Engineer: The surface in question, on a KTSC domain-containing protein from Paenibacillus, mixes oily and aromatic side chains with charged and polar ones. How does an antibody Fv cover the former without stranding the latter away from water?

The target sequence: MKPNMLFIGSKQIDYVQYDEASGQLYIHYATGRTDAYCSVSPHWYERLLHSENRYDDVVQLTVRSRSESSDQRAVSVDRGSRSN

The starting Fv: VH: QVQLTESGPGLVAPSQSLSITCTVSGFSLTNAIVHWVRQPPGKGLEWLVVILPPDFTAYNSALKSRLSISKDNSKSQVFLKMNSLQTDDTAMYYCARRGLFEYWGQGTTLTVSS VL: DIELTQSPATLSVTPGDSVSLSCRASQSVGRLLHWYQQKSHESPRLLIKYADHRISGIPSRFSGSGSGTDFTLSINSVETEDFGMYFCQQIYSTPFTFGGGTKLEIK

In silico complex, binder last:
Amino acid sequence: MKPNMLFIGSKQIDYVQYDEASGQLYIHYATGRTDAYCSVSPHWYERLLHSENRYDDVVQLTVRSRSESSDQRAVSVDRGSRSN
Amino acid sequence: QVQLTESGPGLVAPSQSLSITCTVSGFSLTNAIVHWVRQPPGKGLEWLVVILPPDFTAYNSALKSRLSISKDNSKSQVFLKMNSLQTDDTAMYYCARRGLFEYWGQGTTLTVSS
Amino acid sequence: DIELTQSPATLSVTPGDSVSLSCRASQSVGRLLHWYQQKSHESPRLLIKYADHRISGIPSRFSGSGSGTDFTLSINSVETEDFGMYFCQQIYSTPFTFGGGTKLEIK
């Protein structure tokens, strides 16, 4: 059974959440900001699960999304304060 | 000040269900990550489940068939339910806040005994 | 599930000694490992997050190191208040498993 969240633990990115049904990946930053990336394949997320450097893989996704398609473009989601 | 407080039935007969509540204060539950962890007497810690915004959950797969987690943001409460209790479910049950487990409640004891 | 093996199970020392506690993971968890102290009849207390980041309010005699599969908690000059149980936890993948613990006790 595939987990729906993965800790990244870098200074910039806390964790990510993946919704396989929608193909959306949510990136939760240490600042409390959340960005959403669409059209993230289950195979890409599976490789992230086993990655030795999750931070680099997530950053690479964000860079690739900017160069390839607006369908994968980041959407900032304001879900409230940084209380957690 | 951040606080988490567990409350539960204390003593439950085998085959019955557990329902325990984590009441939180000092932060908004809407944007919070809350975990449940248990510790049998004299033994180690076992992670059970997490609920995170907006309503995502992840369960310990060994217990998933018997566990459910939910919350009521307006009451600042997180609820843990466990069915089909057995004597080896006897433990201290803790709730803990955030993915870093920085804040823990004091725990509530569950004894499963006939 | 990722197993965490802590050693030794018990470590008997005199106040003033320096000690190292080991936590080994069955597969790489990167740096996604936490260390806890638990005194008798108390909730666990987070000491070190992400392998080596000491939590605010934790004495500087505590330090963490390691990555991948091998992790160490070090306590320089153990004080009487340090006796108790120490647990590691991986937060790399669910279930977020804990090690079996090391009991630090007075010799």

Analyst: Buried polar groups need partners, and nonpolar ones need a close fit. Every structure and outcome here is computed, and none rests on a binding measurement. Numbering runs sequentially along each chain, without an antibody scheme. The starting design, our first incumbent, has no reliable pose on the target.

Engineer: What does the first trial, light-chain Tyr92→Val in CDR-L3, do?

Analyst: It ranks worse. A phenol ring gives way to a small branched hydrocarbon, but neither version settles on the target, so contacts cannot explain the drop. Tyr92 stays.

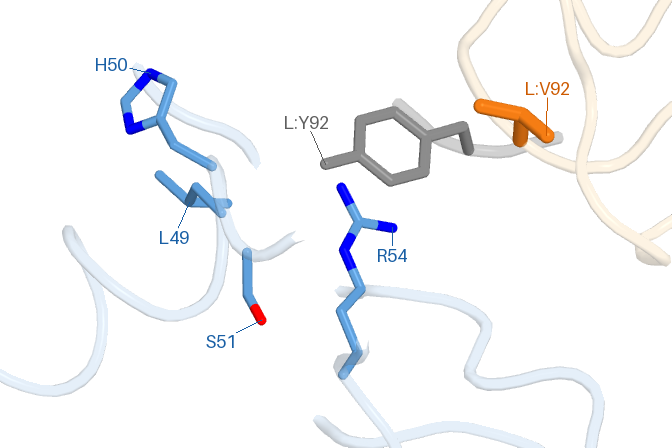
Light-chain Tyr92→Val near target Leu49, His50 and Arg54, with the old side chain gray, the new one orange and target residues blue. The close-ups each come from a single predicted structure, whose polar contacts are dashed; the text counts only contacts that most of the models share.

Engineer: And heavy-chain Pro53→Thr + Gly99→Ile, in CDR-H2 and CDR-H3?

Analyst: The pair ranks worse and is dropped. Replacing proline or glycine changes which shapes a loop can adopt, but the pose remains uncertain and neither edit can be singled out.

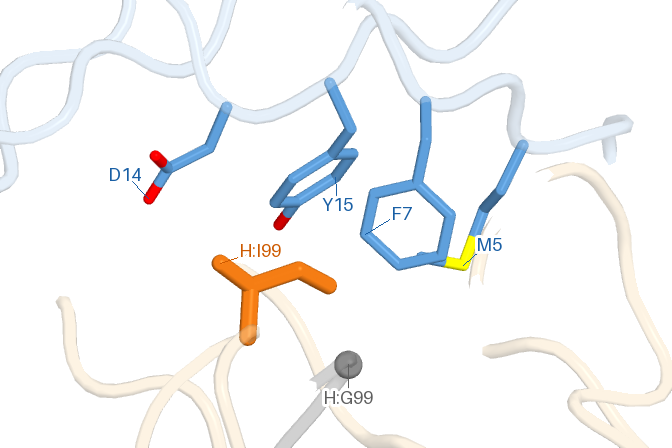
Heavy-chain Gly99→Ile with target Met5, Phe7, Asp14 and Tyr15.

Engineer: What about light-chain His53→Asp + Ile91→Leu?

Analyst: This ranks better and becomes the incumbent. A credible pose appears, with Leu91 in CDR-L3 against target Phe7 and Asp53 in CDR-L2 just grazing target Lys11. Leucine's shape may suit the ring, and the acid may complement the lysine, but the credit cannot be divided.

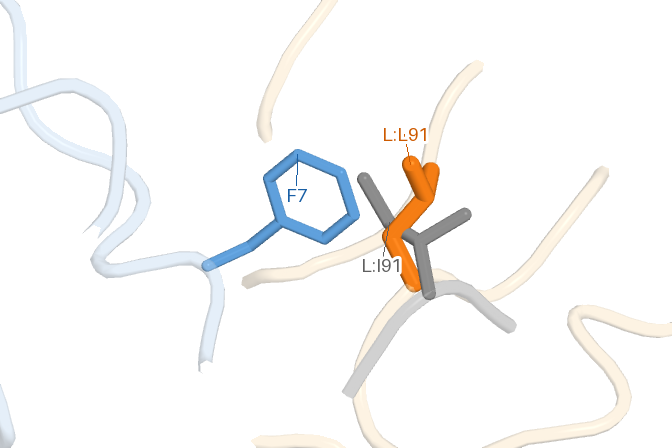
Light-chain Ile91→Leu with target Phe7.

Engineer: Light-chain Leu32→Phe, in CDR-L1?

Analyst: It ranks far worse. Leu32 rests against target Phe7 and Ile8, and with phenylalanine there the pose becomes unreliable again. I infer that the larger, rigid ring does not fit this space. Leucine stays.

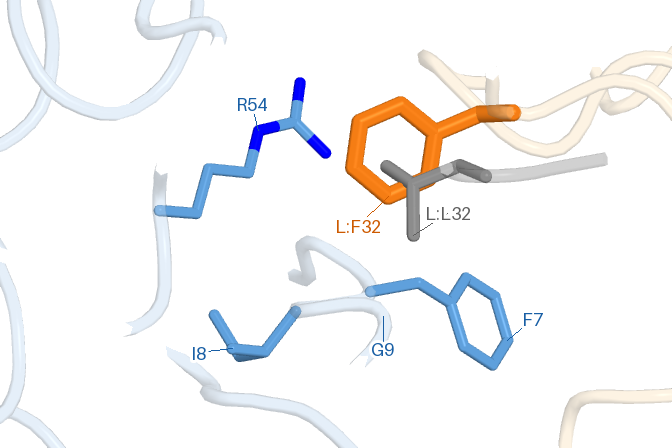
Light-chain Leu32→Phe with target Phe7, Ile8, Gly9 and Arg54.

Engineer: How does heavy-chain Pro54→Phe, in CDR-H2, compare?

Analyst: That one ranks better and is carried forward. Pro54 only brushes target Gln17, whereas Phe54 lies against target Tyr26, plausibly burying aromatic surface. Its heavy-chain neighbours engage too: Pro53 meets target His28, Phe56 meets target Asp19, and the Thr57 backbone hydrogen-bonds to target Asn4. The benefit may come from reseating the whole loop.

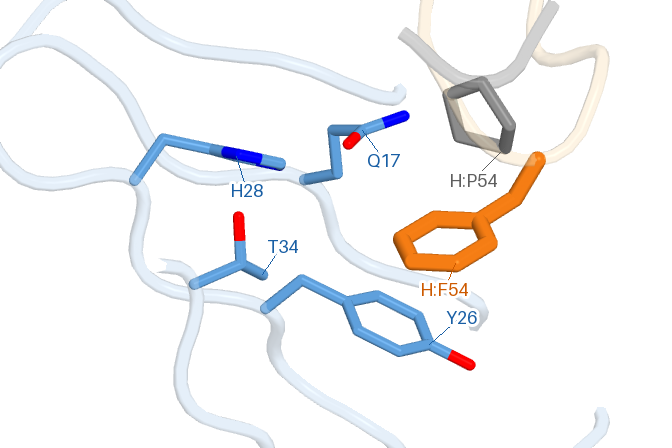
Heavy-chain Pro54→Phe with target Gln17, Tyr26, His28 and Thr34.

Engineer: Along the same loop, what comes of heavy-chain Ala58→Asp?

Analyst: The design ranks better, giving a new incumbent. Alanine hardly reaches target Asn4. Aspartate sits against target Pro3 and Asn4 and hydrogen-bonds to the backbone of Asn4 and Met5, while heavy-chain Leu52 also closes on Asn4. A carboxylate is a good acceptor for exposed backbone NH groups, which probably explains the gain.

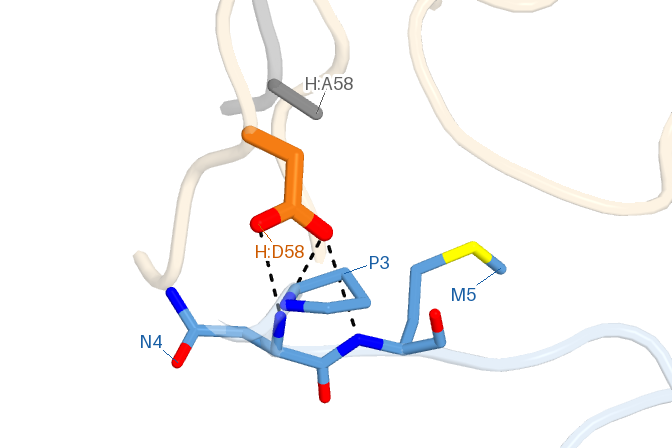
Heavy-chain Ala58→Asp with target Pro3, Asn4 and Met5.

Engineer: Take heavy-chain Thr57→Pro + light-chain Tyr92→Asn.

Analyst: The ranking is about the same, so the incumbent stands. Both positions keep their backbone hydrogen bonds, heavy-chain 57 to target Asn4 and light-chain 92 to target Arg54. Asn92 trades tyrosine's packing against Arg54 for a hydrogen bond. Bonds made by the backbone may leave these side chains some freedom, though opposing effects could also cancel.

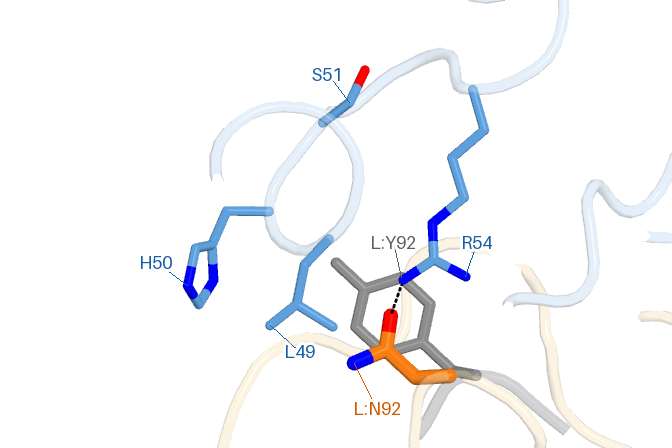
Light-chain Tyr92→Asn with target Leu49, His50, Ser51 and Arg54.

Engineer: What happens with heavy-chain Glu102→Ser, in CDR-H3?

Analyst: It ranks worse, and Glu102 is retained. Neither residue has a lasting contact with the target, so the interface offers no explanation. An effect on loop shape or overall charge is only a guess.

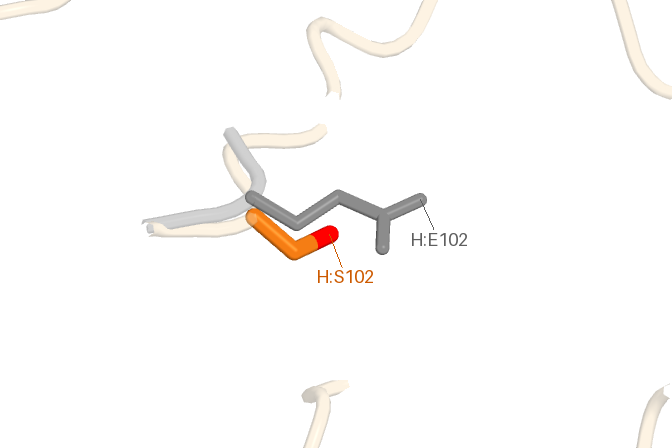
Heavy-chain Glu102→Ser, with no target residue near enough to draw.

Engineer: And heavy-chain Thr30→Ala, in CDR-H1?

Analyst: The design holds about level, and the edit is not kept. Neither side chain consistently reaches the target, so trimming away the hydroxyl and methyl seems to cost little.

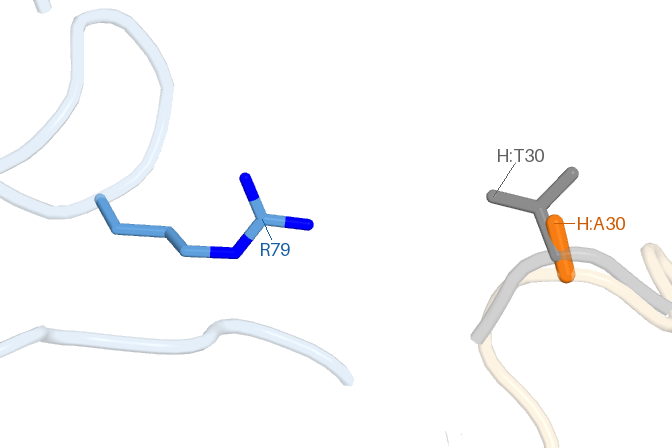
Heavy-chain Thr30→Ala with target Arg79.

Engineer: Heavy-chain Phe101→Arg, in CDR-H3?

Analyst: There is no real change in rank. Swapping a ring for a positive charge is chemically drastic, but in this design neither finds a regular partner on the target. The incumbent keeps Phe101.

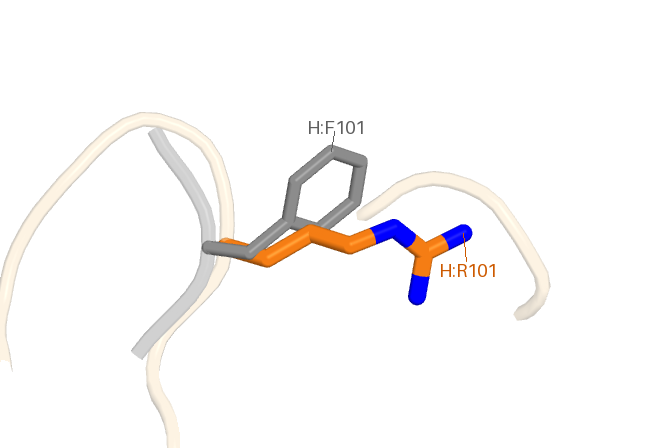
Heavy-chain Phe101→Arg, with no target residue within drawing range.

Engineer: Where does heavy-chain Phe56→Thr land?

Analyst: It ranks worse. Phe56 spreads over target Asn4 and Asp19, and threonine gives up both for a hydrogen bond to target Gln17. That bond apparently does not repay the lost coverage, perhaps because water already satisfies an exposed glutamine. The ring stays.

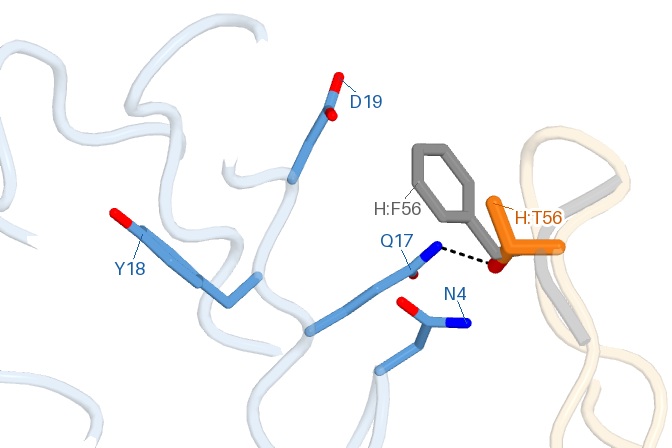
Heavy-chain Phe56→Thr with target Asn4, Gln17 and Asp19.

Engineer: What about heavy-chain Gly99→Tyr?

Analyst: It ranks about the same and is not adopted. Glycine only skims target Asp14, while tyrosine nestles against target Phe7, Asp14 and Tyr15 and hydrogen-bonds to Asp14. These contacts do not account for the tie. Losing glycine's backbone freedom, or displacing water from the acid, might offset them.

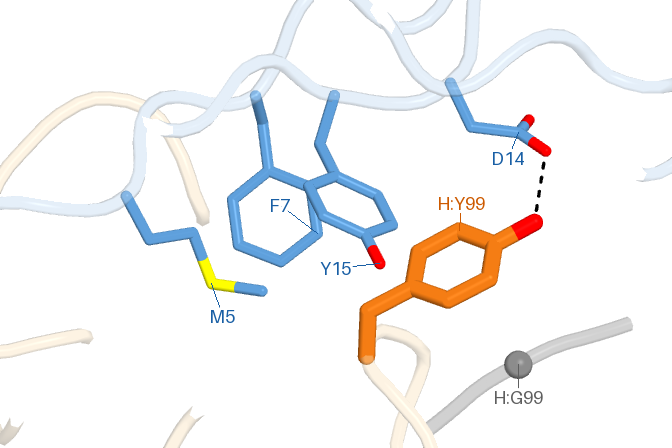
Heavy-chain Gly99→Tyr with target Met5, Phe7, Asp14 and Tyr15, the old binder superimposed on the new pose.

Engineer: Now heavy-chain Phe56→Leu + Asp58→Glu.

Analyst: Together they rank far worse, and both are discarded. Leu56 leaves target Asn4 and Asp19 for Gln17. Glu58 loses the hydrogen bonds to the target backbone and only grazes Pro3, Asn4 and Met5, while heavy-chain Leu52 slips off Asn4. Glutamate keeps the charge, but its extra carbon may misplace the carboxylate. Either edit, or both, could cause the fall.

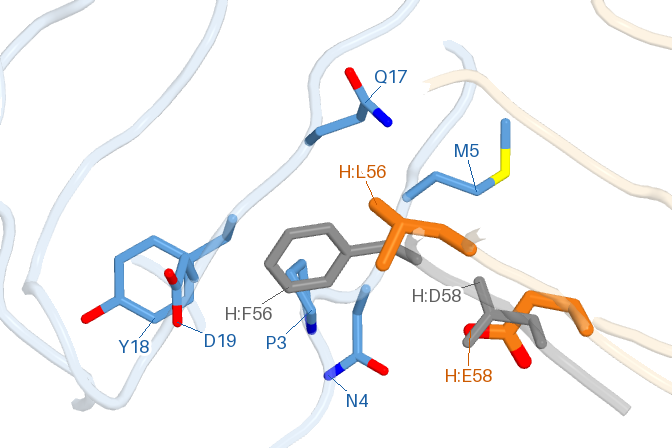
Heavy-chain Phe56→Leu + Asp58→Glu with target Pro3, Asn4, Met5, Gln17 and Asp19.

Engineer: And heavy-chain Asp58→Phe alone?

Analyst: This also ranks far worse. The ring touches target Pro3 but cannot replace the hydrogen bonds to the Asn4 and Met5 backbone. Heavy-chain Leu52 again loses Asn4, and heavy-chain Phe56 picks up target Gln17. Of alanine, glutamate, phenylalanine and aspartate, only aspartate makes those bonds, suggesting that both length and chemistry matter. It stays.

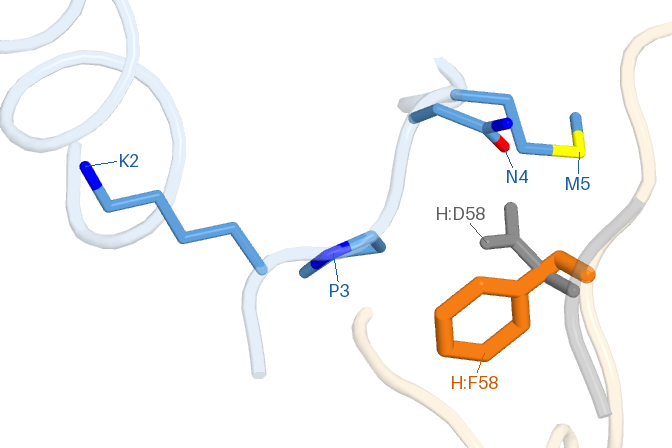
Heavy-chain Asp58→Phe with target Lys2, Pro3, Asn4 and Met5.

Engineer: How does heavy-chain Ile33→Ser + light-chain Leu91→Thr fare?

Analyst: Far worse is how it ranks, so the incumbent remains. Ile33 in CDR-H1 presses against target Tyr15, whereas serine makes only glancing contact with Tyr15 and Met5. Thr91 still meets target Phe7. Both edits put smaller, polar groups beside aromatic rings, probably weakening hydrophobic burial, but their shares are unknown.

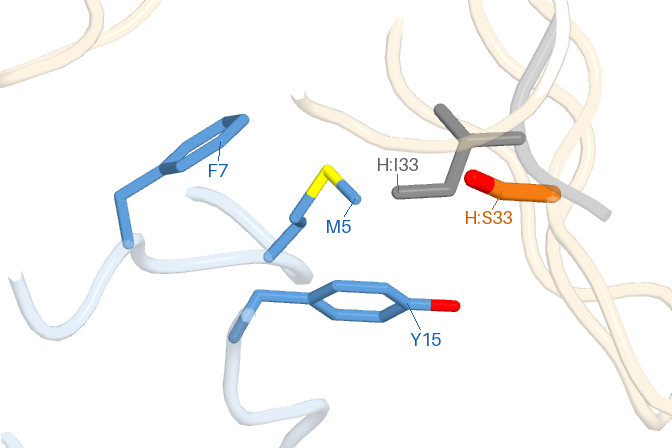
Heavy-chain Ile33→Ser with target Met5, Phe7 and Tyr15.

Engineer: In CDR-L3, what about light-chain Tyr92→Ser + Phe96→Tyr?

Analyst: The ranking hardly moves, and neither is kept. Ser92 preserves the backbone hydrogen bond to target Arg54 without tyrosine's packing. Tyr96 holds target Phe7 but releases Met5, which heavy-chain Ile33 now contacts, possibly compensating. Serine and asparagine both seem tolerable at light-chain 92 in this pose, though each comes with a second edit.

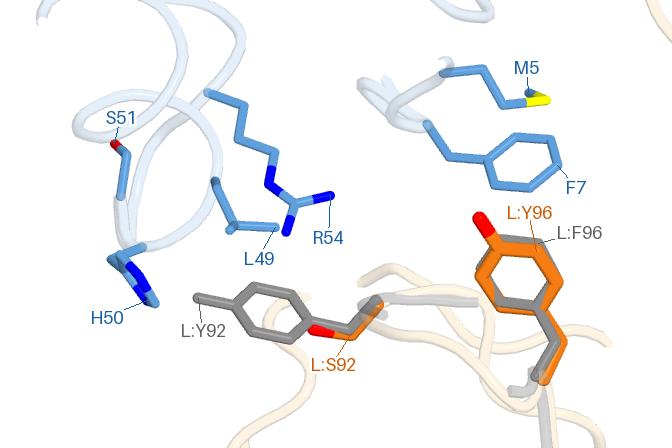
Light-chain Tyr92→Ser + Phe96→Tyr with target Met5, Phe7, His50 and Arg54.

Engineer: Heavy-chain Gly99→Pro?

Analyst: Proline ranks worse, so glycine stays. It makes fuller contact with target Asp14, which does not explain the loss. Since the bulkier tyrosine is tolerated, size is an unlikely cause, and I suspect proline's constraint on the loop backbone.

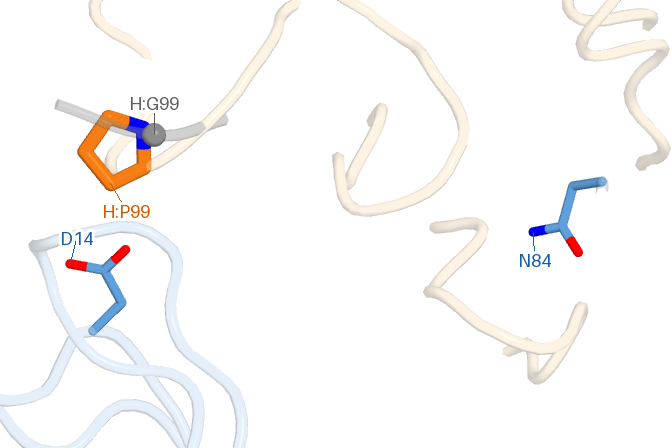
Heavy-chain Gly99→Pro with target Asp14 and Asn84.

Engineer: And heavy-chain Pro53→Tyr + Arg98→Met?

Analyst: This pair ranks better and becomes the incumbent. Pro53 leans on target His28, with a backbone hydrogen bond to target Gln17. Tyr53 keeps that bond, hydrogen-bonds to target Tyr15 and His28, and fits against Tyr15, Gln17 and Thr34. Met98 in CDR-H3 lightly touches target Phe7 and Asp14, where arginine has no persistent contact.

Nearby, heavy-chain Leu100 gains target Ser10 and Lys11, and heavy-chain Phe101 gains target Ala30, although heavy-chain Phe56 loses Asn4. Tyrosine's ring and hydroxyl plausibly suit this mixed patch, and methionine may let CDR-H3 settle closer, but no variant separates them.

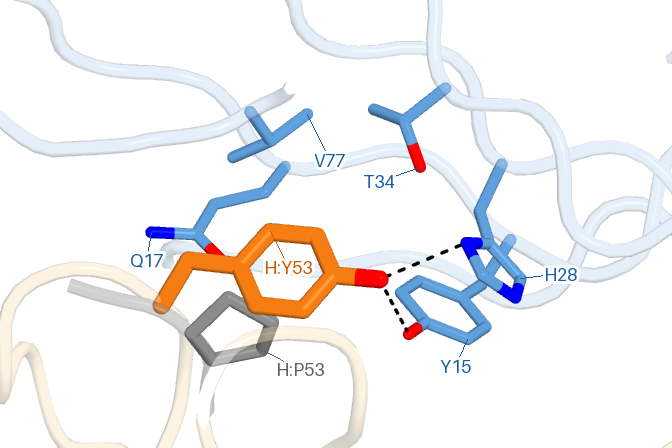
Heavy-chain Pro53→Tyr with target Tyr15, Gln17, His28, Thr34 and Val77.

Engineer: Which design is best overall?

Analyst: This last incumbent, which ranks far better than the start and has a confidently predicted interface, though real binding is unknown. It carries light-chain His53→Asp + Ile91→Leu and heavy-chain Pro53→Tyr + Pro54→Phe + Ala58→Asp + Arg98→Met.

Its sequence: VH: QVQLTESGPGLVAPSQSLSITCTVSGFSLTNAIVHWVRQPPGKGLEWLVVILYFDFTDYNSALKSRLSISKDNSKSQVFLKMNSLQTDDTAMYYCARMGLFEYWGQGTTLTVSS VL: DIELTQSPATLSVTPGDSVSLSCRASQSVGRLLHWYQQKSHESPRLLIKYADDRISGIPSRFSGSGSGTDFTLSINSVETEDFGMYFCQQLYSTPFTFGGGTKLEIK

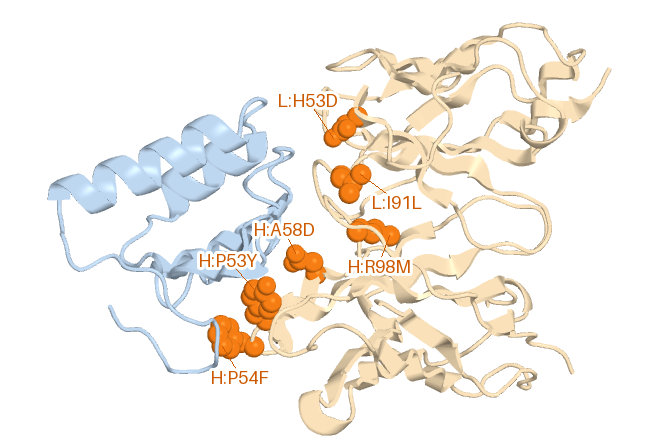
The whole final complex, with the target pale blue, the binder pale orange and side chains that differ from the start as orange spheres.

Engineer: So what does this target want from a binder?

Analyst: The predictions favor a snug, largely hydrophobic cover for its exposed rings. Light-chain Leu91 and Phe96 and heavy-chain His35 surround target Phe7, and heavy-chain Ile33 covers target Tyr15. In CDR-H2 they favor aromatics: heavy-chain Tyr53 bonding to target Tyr15 and His28, Phe54 against target Tyr26, and Phe56 against target Asp19. They also favor a short acid, heavy-chain Asp58, at the backbone of target Asn4 and Met5. Heavy-chain Leu100 and Phe101 extend the modelled interface to target Ala30, while light-chain 92 holds target Arg54 through its backbone and seems less particular about its side chain.

The predictions disfavor a ring at light-chain 32 or heavy-chain 58, threonine at heavy-chain 56, proline at heavy-chain 99, serine at heavy-chain 102, and small polar residues at heavy-chain 33 and light-chain 91 together. Added contacts alone do not ensure a better rank; the favored side chains match their patch of target in both shape and chemistry.